# Minibinder variants against a bacterial alpha/beta hydrolase

The binder covered a mostly helical surface of a putative bacterial hydrolase or acyltransferase of the alpha/beta hydrolase superfamily. Exposed hydrophobic side chains lay there among polar and charged ones, with several loops completing the site.

Target sequence: MAGIAEQTVTAGKFTWFYRESAPDRTPRESPVVLLHGLPSHGFCWRYLMPTLAEAGFRAIAPDWLGSGRSDKPDRFDFRYTPDAFVAALGDFLDAAGCDRVSIVVQGFLGSVGLQYAQRHPERIERLVVLNAPLSMAARLPWTMRQWGIPFVGDMLTQDPLLVDRTLEGGSGFRIDDRDLATYRAPFLESSAVGRSLLMAVQNMQFAKAMTELDIGWQSWTKPTAIFWGARDPWLDVAAVEAIAAADNIELTKLPDAKHYPQEHWSEDISGDLIDFLRREVG

Starting minibinder, 92 residues with four helices: MDVKLTEEEHKEFLKNYVEFEDLFENGKDDEAADKVIKVRKKSQNDDDPDEQLKVFERVLKDHGADPKEAKEYIKKFRRLVKALKKKMKEMQ

All structures and binding outcomes here were predicted by computer, not measured. Each mutant was made from, and compared with, the best design at that point, called the incumbent.

## 1. Phenylalanine in place of His10

With phenylalanine in place of His10, predicted affinity was lower, and the starting design stayed. From the binder's first helix, histidine had hydrogen-bonded to the backbone of target Gln158 and Phe187 and rested against Pro160 and Leu188. A phenyl ring cannot form those bonds, a plausible reason for the decline, although the mutant could not be placed reliably on the target.

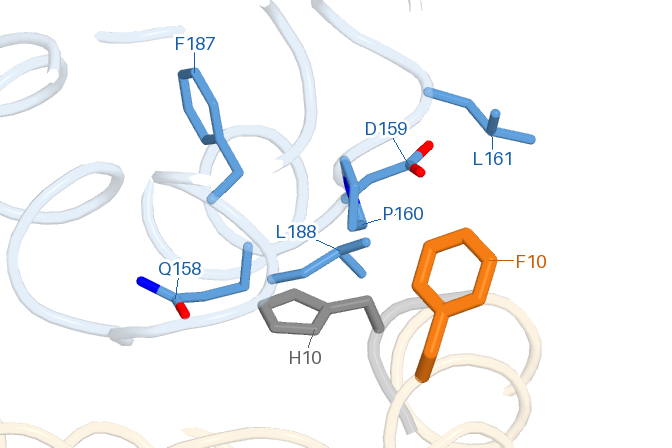
Phenylalanine (orange) in place of His10 (gray), with target residues in blue, including Gln158, Pro160, Phe187 and Leu188. Dashes in these pictures mark polar contacts in a single prediction; some don't hold up in repeat predictions, and the text doesn't count them.

## 2. Valine in place of Phe20

Valine in place of Phe20 made a far poorer predicted binder and was dropped. The first-helix phenylalanine had lain against target Val152 and Met155. The mutant's modelled position was too uncertain to interpret, but valine is shorter and less suited to helices, so it probably covered this hydrophobic patch less well.

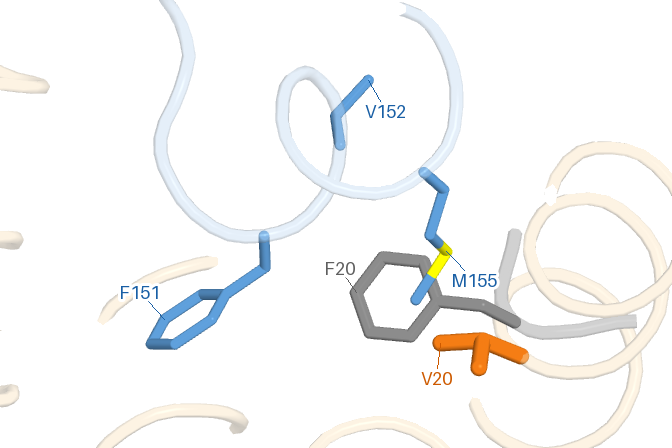
Valine in place of Phe20, with target Phe151, Val152 and Met155.

## 3. Glutamate in place of Asp2

Glutamate in place of Asp2 left predicted affinity about the same and was not kept. In the binder's N-terminal loop, both residues touched target Ala192, but only aspartate formed a salt bridge with Arg195. A hydrogen bond from binder Arg58 to target Asn203 also disappeared, suggesting that neither polar link contributed much.

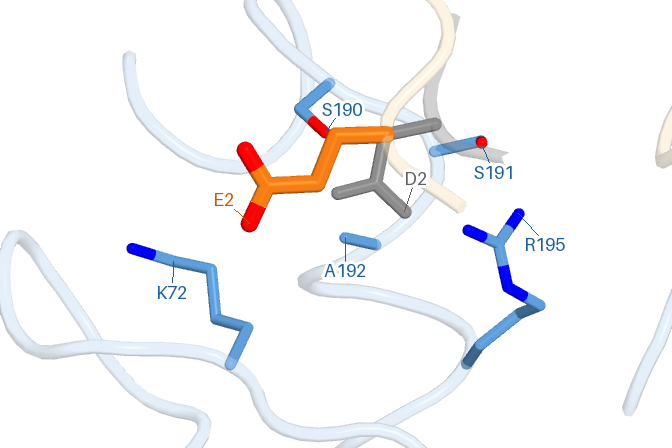
Glutamate in place of Asp2, with target Ser190, Ala192 and Arg195.

## 4. Tryptophan in place of Phe56, tyrosine in place of Leu80

The mutant with tryptophan in place of Phe56 and tyrosine in place of Leu80 was a poorer predicted binder, so the incumbent stood. Phe56, in the third helix, had met target Ile149 and Pro150, while Leu80, in the fourth, had met target Phe151. Larger side chains may have crowded this target loop, but no dependable model of the complex emerged, and neither replacement could be blamed individually.

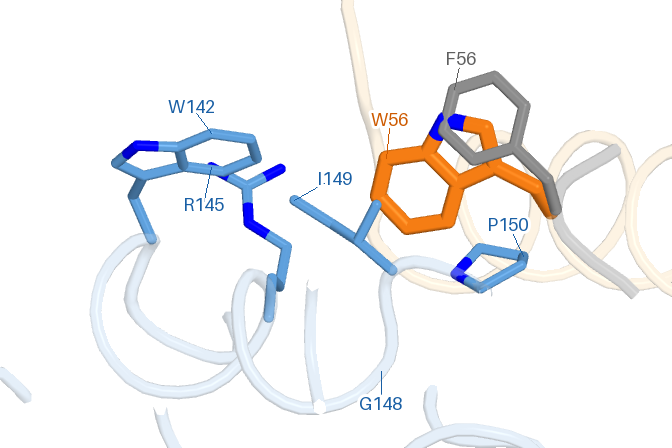
Tryptophan in place of Phe56, with target Trp142, Ile149 and Pro150.

## 5. Tryptophan in place of Met1, tyrosine in place of Lys11

Predicted affinity was far higher with tryptophan in place of Met1 and tyrosine in place of Lys11, and both were carried forward. Met1 had offered only a backbone hydrogen bond to target Arg195. Trp1 nestled against target Pro73, Asp74, Ala192, Arg195, Ser196 and Met199, hydrogen-bonded to the backbone of Lys72, and used its own backbone to bond with Ser191. On the first helix, Lys11 had only grazed target Pro160, whereas Tyr11 lay across Pro160, Leu161 and Leu188.

Nearby, binder Asp2 traded its salt bridge with target Arg195 for a hydrogen bond to Ser190. Both aromatic side chains probably helped by burying more surface, though this mutant could not separate their shares.

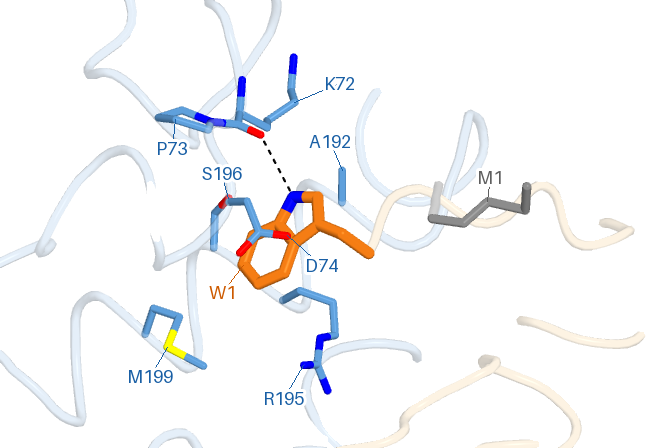
Tryptophan in place of Met1, with target Lys72, Pro73, Asp74, Arg195 and Met199.

## 6. Glycine in place of Leu14

Glycine in place of Leu14 gave a far better predicted binder, which became the incumbent. Leucine, in the first helix, had pressed against target Asp159, while glycine scarcely reached that residue or Met155. Elsewhere, binder Trp1 gained contact with target Arg75, and binder Asp62 formed a main-chain hydrogen bond with target Phe206. Glycine usually destabilizes a helix, but removing a bulky hydrophobic group from beside a carboxylate may have let the binder settle more favorably.

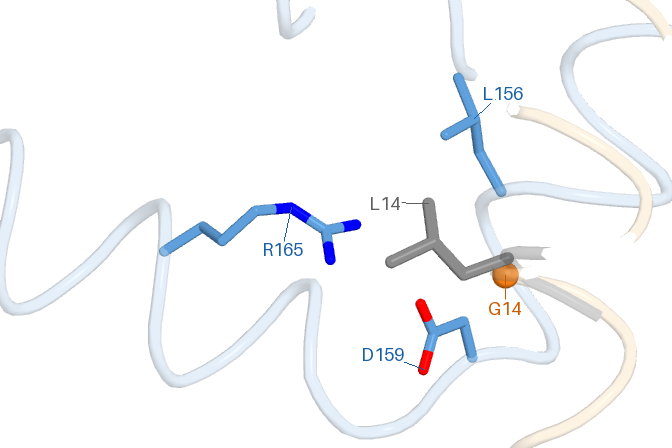
Glycine in place of Leu14, with target Leu156, Asp159 and Arg165.

## 7. Lysine in place of Arg40, histidine in place of Asp62

Combining lysine in place of Arg40 with histidine in place of Asp62 left predicted affinity far lower, and neither was retained. Position 40, in the second helix, only brushed target Phe151 with either side chain. In the third helix, Asp62 had made backbone-to-backbone hydrogen bonds with target Phe206 and Ala207, while His62 kept just a faint contact with Ala207. Binder Trp1 also parted from target Tyr80. The lost bonds made position 62 the likelier cause, but the replacements were not tested separately.

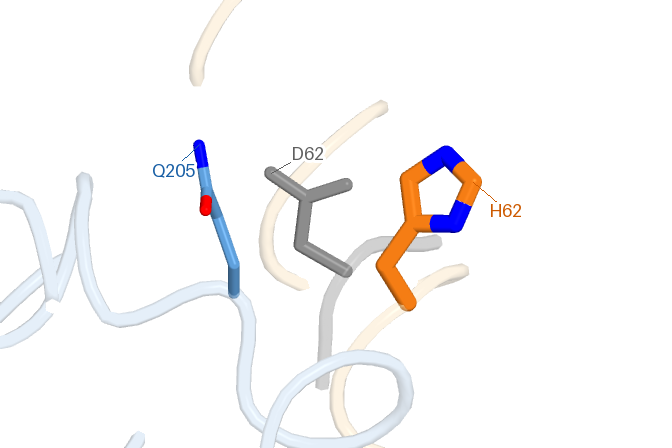
Histidine in place of Asp62, with target Gln205.

## 8. Isoleucine in place of His10

Isoleucine in place of His10 produced a far poorer predicted binder and was discarded. Histidine's hydrogen bonds to the backbone of target Gln158 and Phe187 vanished, and isoleucine leaned on Leu161 instead of Pro160 and Leu188. The binder shifted, taking its Trp1 away from target Lys72, Pro73 and Asp74. Together with the earlier phenylalanine mutant, this suggested that hydrophobic bulk could not substitute for histidine's polar ring.

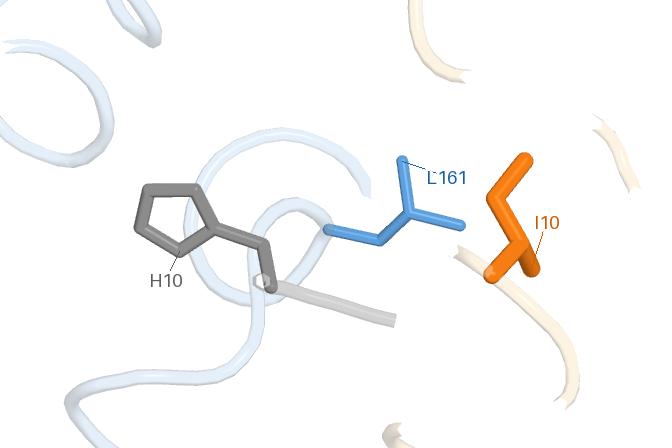
Isoleucine in place of His10, with target Leu161 and the old binder superimposed on the new pose.

## 9. Alanine in place of Val3

Predicted affinity was lower with alanine in place of Val3, so valine stayed. This loop position kept its backbone hydrogen bond to target Ser191 and added a main-chain link to the same residue. However, binder Trp1 lost its hold on target Lys72, Pro73 and Asp74. The branched valine may have steadied the N-terminal loop in a shape that seated the tryptophan.

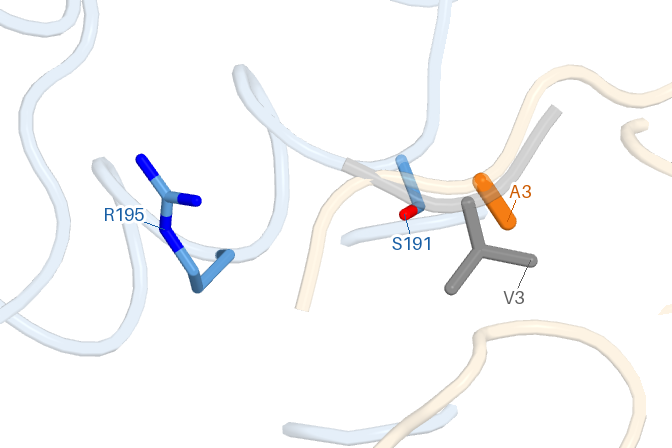
Alanine in place of Val3, with target Ser191 and Arg195.

## 10. Lysine in place of Asp2

The mutant carrying lysine in place of Asp2 was a poorer predicted binder and was set aside. Lysine touched target Ser190 and Ala192 but lacked aspartate's hydrogen bond to Ser190, and binder Trp1 drew away from target Arg75, Tyr80 and Ala192. Since glutamate had been tolerated in the starting design, a positive charge near target Arg195 may have been the problem.

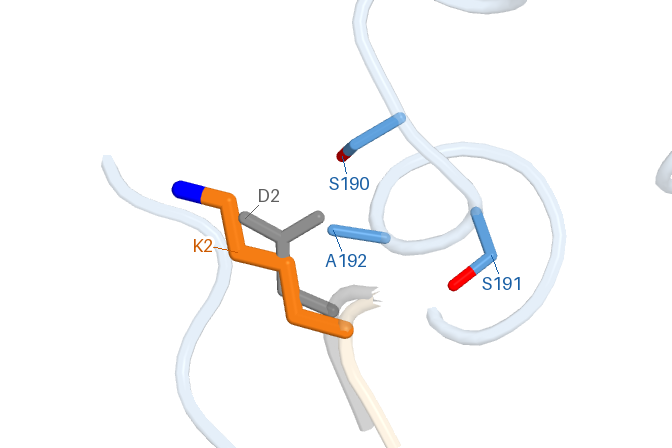
Lysine in place of Asp2, with target Ser190, Ser191 and Ala192.

## 11. Glycine in place of Trp1

With glycine in place of Trp1, predicted affinity was far lower, and the incumbent remained. Tryptophan had bridged the target's loop around Pro73 and its helix bearing Arg195 and Met199, whereas glycine hardly reached even Ser191. The main-chain bond between binder Asp62 and target Phe206 was lost as well. This single replacement supported a major anchoring role for the indole ring.

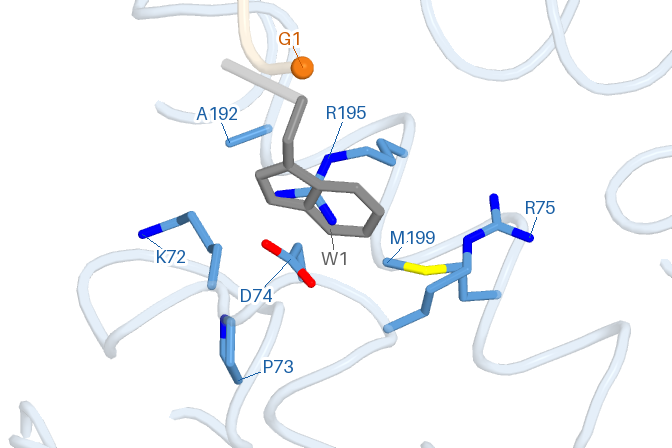
Glycine in place of Trp1, with target Lys72, Pro73, Arg75, Arg195 and Met199.

## 12. Threonine in place of Phe56

Threonine in place of Phe56 yielded a better predicted binder and was carried forward. Phenylalanine had sat against target Ile149 and Pro150, which threonine only skimmed. Binder Val59 now reached target Gly148, and binder Asp2 and His10 gained hydrogen bonds to target Ser191 and Gln158, respectively. Binder Trp1 gave up its contact with target Tyr80 and its backbone bond to Ser191. Less bulk here may have eased the overall fit, a reading consistent with the poorer double mutant that had tryptophan at this position.

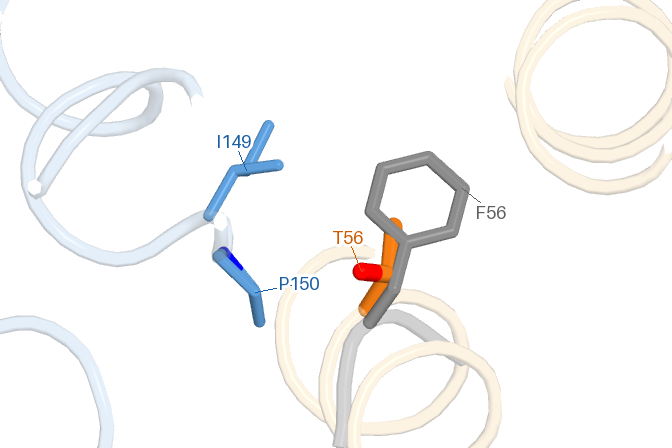
Threonine in place of Phe56, with target Ile149 and Pro150.

## 13. Valine in place of Ala65

Predicted affinity was essentially unchanged by valine in place of Ala65, and alanine was retained. Either residue at this loop position rested on target Arg145. The larger side chain found no new partner, while binder Tyr11, Val59 and His63 lost contact with target Leu188, Gly148 and Val201, respectively. The contacts did not explain why those losses cost so little.

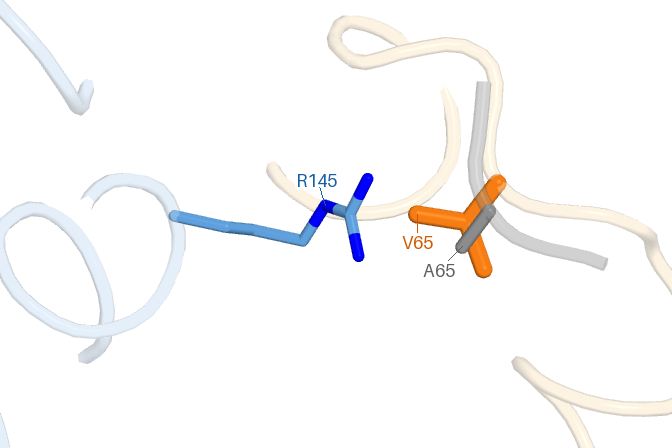
Valine in place of Ala65, with target Arg145.

## 14. Aspartate in place of Asn16

Aspartate in place of Asn16 gave a comparable predicted binder and was not adopted. The first-helix asparagine had been at the edge of contact with target Met155, and aspartate lay against it more fully. The two are similar in size, and a carboxylate probably had little to gain beside methionine.

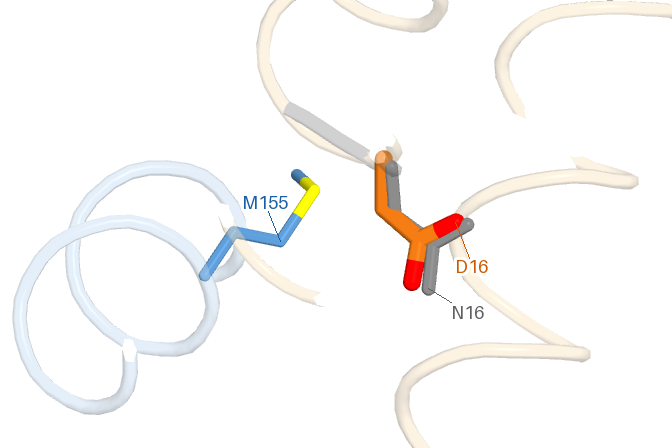
Aspartate in place of Asn16, with target Met155.

## The final design and what the predictions favored

The best design carried tryptophan in place of Met1, tyrosine in place of Lys11, glycine in place of Leu14 and threonine in place of Phe56. Its predicted affinity was far higher than that of the start, and its interface was modelled with confidence.

Final sequence: WDVKLTEEEHYEFGKNYVEFEDLFENGKDDEAADKVIKVRKKSQNDDDPDEQLKVTERVLKDHGADPKEAKEYIKKFRRLVKALKKKMKEMQ

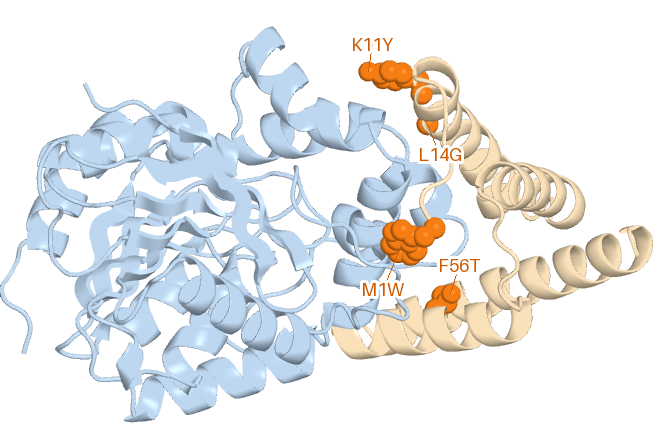
The final complex, with the target pale blue, the binder pale orange and side chains that differ from the start as orange spheres.

The predictions favored tryptophan at binder position 1, between the target's Pro73 loop and Arg195 helix, supported by an acidic residue at 2 and valine at 3. Along the first helix, they favored hydrogen-bonding histidine at 10, glycine over leucine at 14, and phenylalanine at 20 against target Val152 and Met155. Tyrosine at 11 covered target Pro160, Leu161 and Leu188, though it was never tested alone.

In the third helix, the predictions preferred the smaller threonine at 56 and were consistent with keeping aspartate at 62. Binder Val36, Phe77, Leu80 and Leu84 gave target Phe151 a hydrophobic surround in the final model. The results argued against hydrophobic replacements at 10, a positive charge at 2, and smaller side chains at 1, 3 or 20, as well as the paired enlargement of 56 and 80 and the combination of lysine at 40 with histidine at 62.